# An antibody interface on human bone morphogenetic protein 3

The antibody Fv covered a surface of human bone morphogenetic protein 3 where a short helical stretch, bearing tryptophans and acidic side chains, lay beside strands and loops carrying aromatic, aliphatic and lysine residues. All structures were computed, and the binding effects estimated from them have not been tested experimentally.

Target sequence: QWIEPRNCARRYLKVDFADIGWSEWIISPKSFDAYYCSGACQFPMPKSLKPSNHATIQSIVRAVGVVPGIPEPCCVPEKMSSLSILFFDENKNVVLKVYPNMTVESCACR

Starting antibody: VH: EVQLVQSGAEVKKPGSSVKVSCKASGGTFSILAISWVRQAPGQGLEWMGGINLILGTTNYAQKFQGRVTITADESTSTAYMELSSLRSEDTAVYYCARIDYSQATLGIWGQGTLVTVSS VL: NFMLTQPHSVSESPGKTVTISCTRSSGNIGSEDVYWYQQRPGSAPTTVIYRNSNRPSGVPDRFSGSIDSSSNSASLTISGLKTEDEADYYCQSLDSSLLRRVFGGGTKLTVL

Numbering is sequential along each chain. Antibody residues are labelled heavy or light, and all others belong to the target.

Initially, heavy CDR-H2 lay against Trp22, Trp25 and Phe87, while CDR-H3 covered Asp19 through Trp22. Glu24 formed hydrogen bonds with heavy Ser35 and heavy Trp47 and a salt bridge with light Arg101. Each variant was compared with the baseline, the best design up to that point.

## The loops around the target helix

Heavy Ser102Ala with light Glu32Asp had a neutral predicted effect and was not kept. Neither position, in CDR-H3 and CDR-L1 respectively, engaged the target consistently before or after mutation.

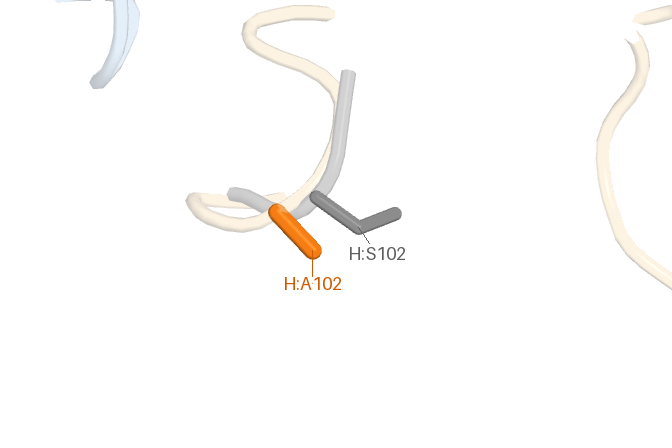
Heavy Ser102Ala, with no target residue near enough to draw; close-ups show old side chains in gray, new ones in orange and target residues in blue. Only one of the repeated predictions is pictured each time, with dashes for its possible hydrogen bonds; the description keeps to bonds found in a majority of the models.

For heavy Asn52Pro, Thr57Ile and Tyr101His with light Leu94His, the predicted effect was strongly negative. The original residues had touched Phe87 and much of the helix, but the variant could not be placed reliably on the target. Proline may have distorted CDR-H2, although no single mutation could be blamed.

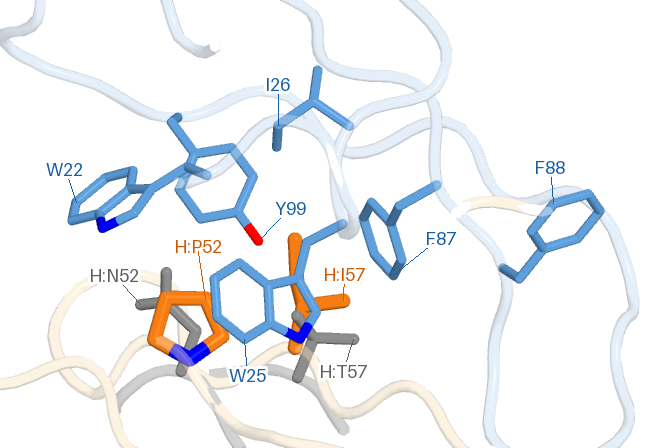
Heavy Thr57Ile and Asn52Pro, shown with target residues including Trp22, Trp25 and Phe87.

Combining heavy Ile51Phe, Asn52Phe and Ile54Trp with light Arg101Trp also had a strongly negative predicted effect. The binding geometry became uncertain. Tryptophan could not reproduce the salt bridge from light Arg101 to Glu24, and the larger CDR-H2 side chains may have crowded Trp22 and Trp25.

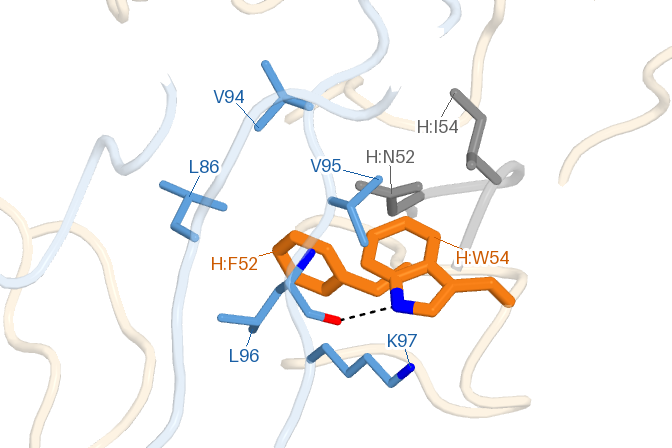
Heavy Ile54Trp and Asn52Phe near target Leu86 and Val94 through Lys97, with the old binder overlaid on the new pose.

## The CDR-L3 rim and the tryptophan patch

Light Ser96Ala and Ser97Val gave a positive predicted effect and entered the baseline. Light residue 96 still only grazed Lys30, while light residue 97 lost its marginal contact with Phe88. These contacts did not explain the gain.

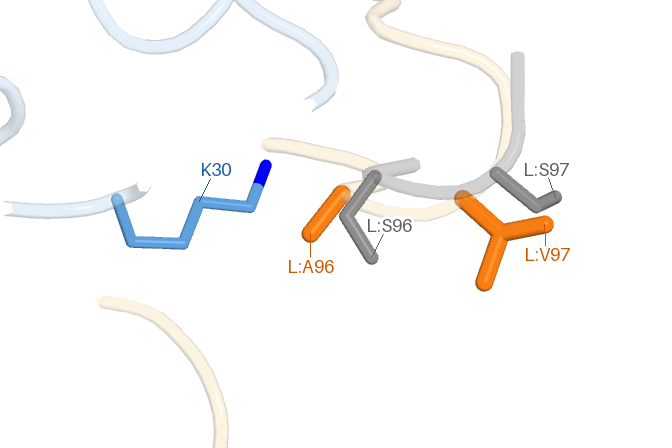
Light Ser96Ala and Ser97Val, shown with target Lys30.

The predicted effect of heavy Thr57Ile alone was positive, and it too was carried forward. Like threonine, isoleucine rested against Trp25 and Phe87, but its larger, wholly nonpolar side chain probably suited their rings better while preserving beta branching. Elsewhere, heavy Asn52 gained contact with Trp22, heavy Tyr60 with Glu90 and heavy Ala104 with Ile20. The earlier combination containing this mutation had concealed its value.

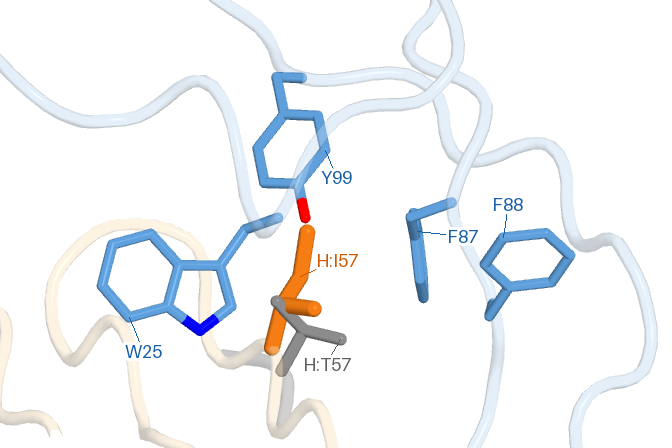
Heavy Thr57Ile beside target Trp25, Phe87, Phe88 and Tyr99.

Pairing heavy Tyr101His with light Ala96Asp was neutral in predicted effect, leaving the baseline unchanged. The CDR-H3 histidine preserved tyrosine's packing against Ile20 and Trp22 and its hydrogen bond to Trp22, and added a bond to the Ile20 backbone. The light Asp96 backbone bonded to Lys30. Losses may have offset these gains, since heavy Asn52 left Trp22 and heavy Ala104 left Asp19 and Ile20.

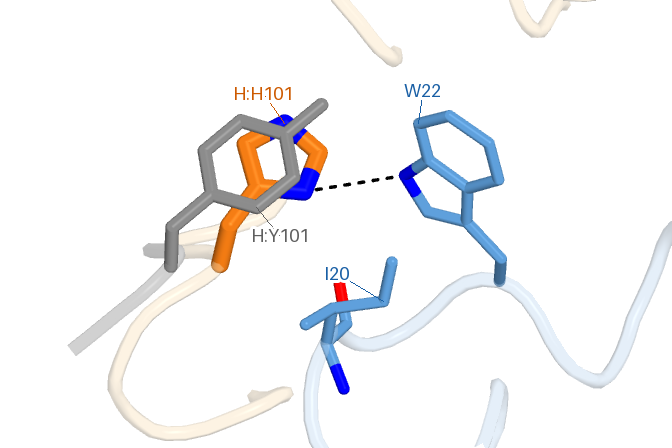
Heavy Tyr101His beside target Ile20 and Trp22.

## Heavy-chain contacts along the helix

Heavy Ile54Leu, Ile57Leu, Asn59Tyr and Ile99Tyr together produced a strongly negative predicted effect. The leucines retained their aromatic partners, and both tyrosines found new hydrogen bonds to the target backbone. However, the bonds from heavy Asn59 to Lys92 and the Glu24 backbone disappeared, as did those from heavy Trp47 to Glu24 and the heavy Gly50 backbone to Trp25. The added bulk may have unseated the helix despite creating new contacts.

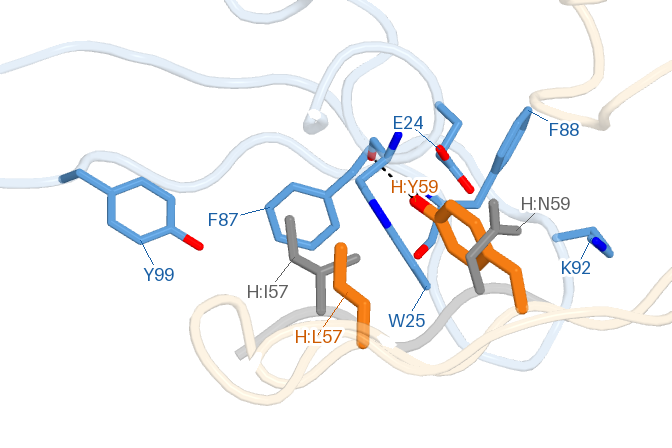
Heavy Asn59Tyr and Ile57Leu among target residues including Glu24, Trp25, Phe87 and Lys92.

In CDR-H1, heavy Ala33Met had a neutral predicted effect and was set aside. Methionine reached Trp22 as well as Trp25, but Glu24 lost its hydrogen bonds to heavy Ser35 and heavy Trp47. Extra nonpolar contact apparently came at the expense of polar anchoring.

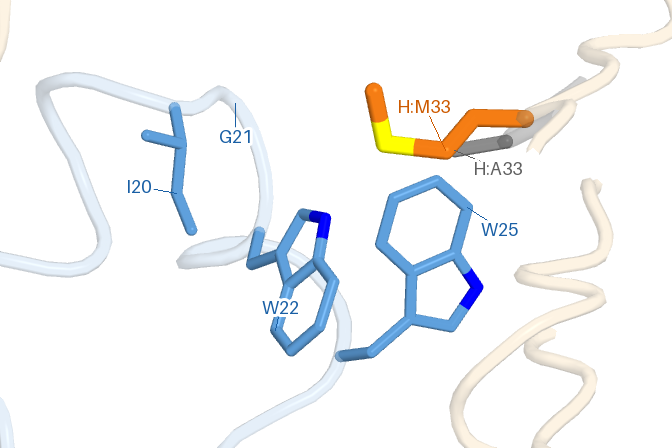
Heavy Ala33Met with target Ile20, Gly21, Trp22 and Trp25.

Heavy Ala104Lys likewise made little predicted difference and was not retained. Alanine had touched Asp19 and Ile20, whereas lysine found no stable partner despite the acidic residues in this region. A new salt bridge between light Arg51 and Asp16 may have compensated.

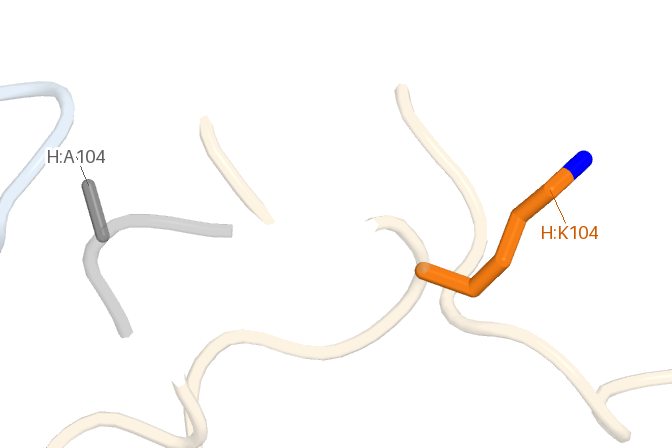
Heavy Ala104Lys, with the old binder overlaid on the new pose and no target residue within drawing range.

With heavy Asn52Leu, the predicted effect was again neutral and the baseline stood. Leucine met Trp22 and Trp25 just as asparagine had, while heavy Leu55 lost contact with Ile26 and light Arg51 gained bonds to the helix backbone. Greater hydrophobicity offered no evident advantage here.

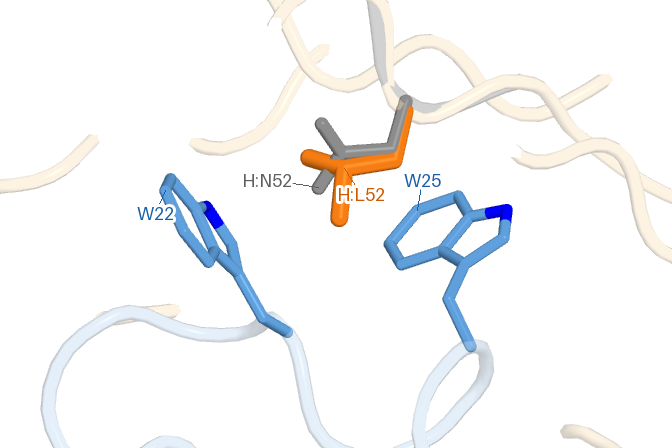
Heavy Asn52Leu beside target Trp22 and Trp25.

## The surroundings of Glu24 and Phe88

Light Leu99Tyr had a negative predicted effect. The CDR-L3 tyrosine kept leucine's contacts with Glu24, Ile26, Ile27 and Phe88 and added a hydrogen bond to Lys30. Yet heavy Ser35 and heavy Trp47 released Glu24, and heavy Gly50 released Trp25, suggesting that the ring shifted the helix. The same bonds were lost in the neutral heavy Ala33Met variant, so their loss was probably only part of the explanation.

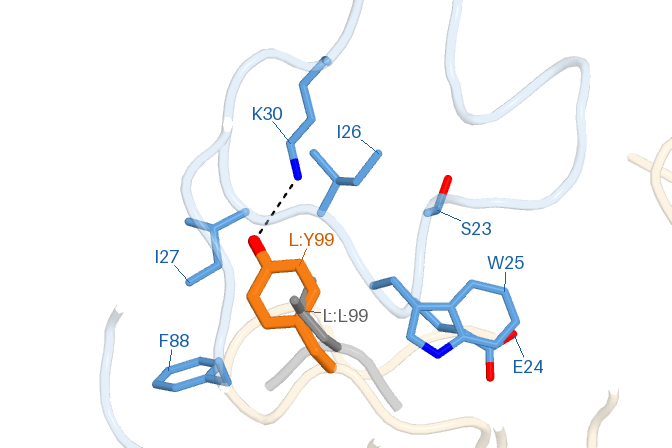
Light Leu99Tyr among target residues including Glu24, Ile26, Ile27, Lys30 and Phe88.

When heavy Ser35Tyr and Asn59Asp were joined by light Leu94Ser and Val97Leu, the predicted effect was strongly negative. No dependable arrangement of the complex emerged. Heavy Ser35, heavy Asn59 and light Leu94 had all contacted Glu24, so crowding, charge repulsion and lost packing around that glutamate were plausible but inseparable causes.

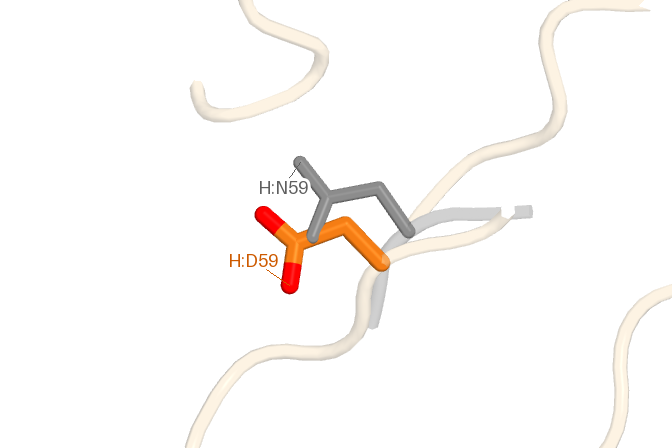
Heavy Asn59Asp, with the old binder superimposed on the new pose and no target residue close enough to show.

A variant carrying heavy Ile51Leu, Asn52Ile and Ile54Val with light Leu99Phe was also strongly negative in predicted effect. Its position on the target was unresolved. The mutations altered both the CDR-H2 surface facing the tryptophans and the CDR-L3 surface facing Ile26, Ile27 and Phe88, suggesting that nonpolar character could not substitute for shape.

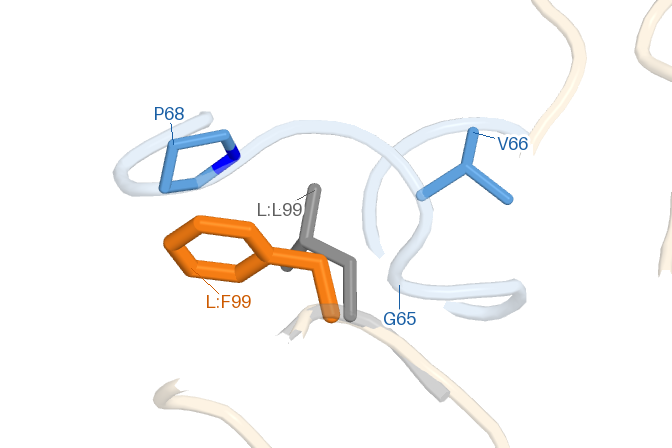
Light Leu99Phe near target Gly65, Val66 and Pro68, with the old binder overlaid on the new pose.

## The Ile20 edge and positions flanking Trp25

Heavy Ile34Leu and Tyr101His with light Ala96Asp and Arg100Glu yielded a positive predicted effect and became the baseline. Histidine again added a hydrogen bond to the Ile20 backbone. Heavy residue 34 remained marginal to Trp25, neither light residue held a lasting target contact, and heavy Trp47 lost its bond to Glu24. Because heavy Tyr101His with light Ala96Asp had been neutral, the gain seemed to require heavy Ile34Leu, light Arg100Glu or both, for reasons the contacts did not reveal.

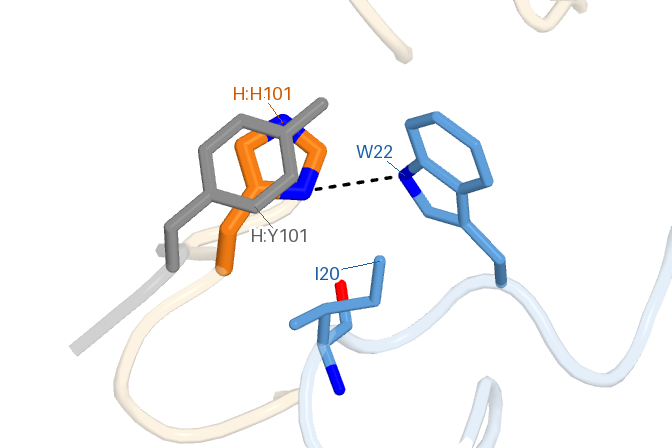
Heavy Tyr101His, shown with target Ile20 and Trp22.

For heavy Asn52Leu and Ile99Val with light Asn28Ser and Val97Ile, the predicted effect was negative. Heavy Leu52 still met both tryptophans, the smaller heavy Val99 still met Gly21 and Trp25, and the light positions stayed peripheral. The cost may have been indirect, as heavy Ser35 lost Glu24, heavy Leu55 lost Ile26 and heavy His101 no longer packed against Ile20.

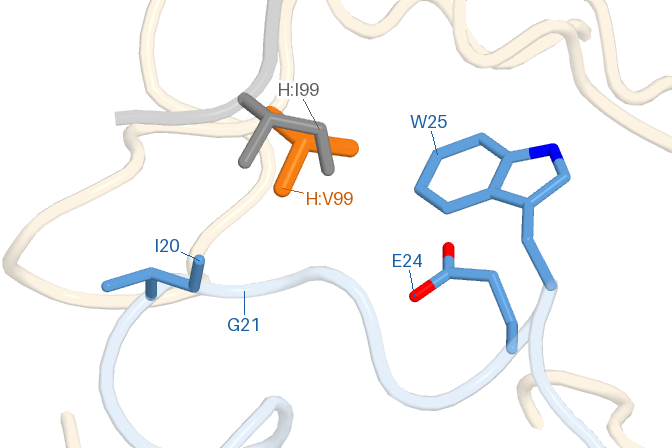
Heavy Ile99Val with target Ile20, Gly21, Glu24 and Trp25.

Heavy Ile51Tyr was neutral in predicted effect and was not adopted. Either residue only skimmed Trp25, so the ring appeared to add little to the interface.

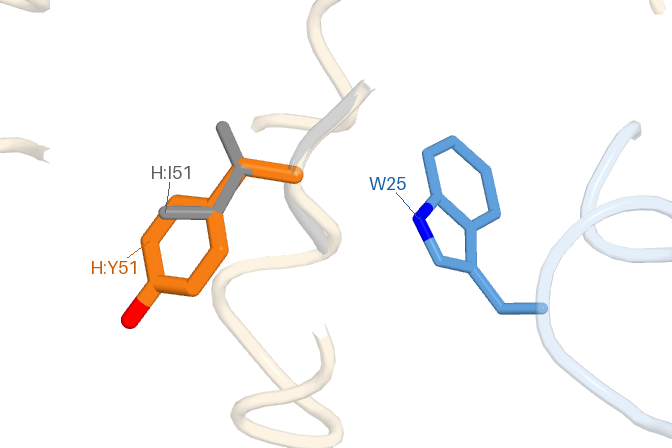
Heavy Ile51Tyr near target Trp25.

## The interface as a whole

The best design carried heavy Ile34Leu, Thr57Ile and Tyr101His with light Ser96Asp, Ser97Val and Arg100Glu. Relative to the start, their combined predicted effect was strongly positive, and the interface was modelled with confidence.

Final antibody: VH: EVQLVQSGAEVKKPGSSVKVSCKASGGTFSILALSWVRQAPGQGLEWMGGINLILGITNYAQKFQGRVTITADESTSTAYMELSSLRSEDTAVYYCARIDHSQATLGIWGQGTLVTVSS VL: NFMLTQPHSVSESPGKTVTISCTRSSGNIGSEDVYWYQQRPGSAPTTVIYRNSNRPSGVPDRFSGSIDSSSNSASLTISGLKTEDEADYYCQSLDDVLLERVFGGGTKLTVL

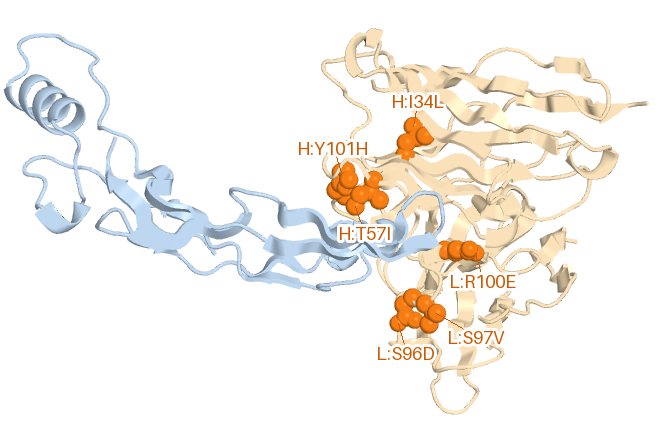
The final complex, with the target in pale blue, the binder in pale orange and side chains that differ from the start as orange spheres.

The predictions favored closely fitted aliphatic side chains over the target's aromatic surface: heavy Ile54 and Leu55 at Trp22, light Leu99 at Phe88, and heavy Ile57 at Trp25 and Phe87, the only gain traced to a single mutation. At the Ile20 edge, heavy position 101 accepted tyrosine or histidine, both rings able to pack and hydrogen-bond.

They also favored retaining the partners of Glu24: small, polar heavy Ser35, positively charged light Arg101, nonpolar light Leu94, and heavy Asn59, whose neutral amide also reached Lys92. They disfavored tyrosine at light position 99 and combinations that reshaped several central contacts at once. Larger side chains often reached more of the target without improving predicted binding, particularly when the hydrogen bonds around Glu24 and Trp25 were disturbed.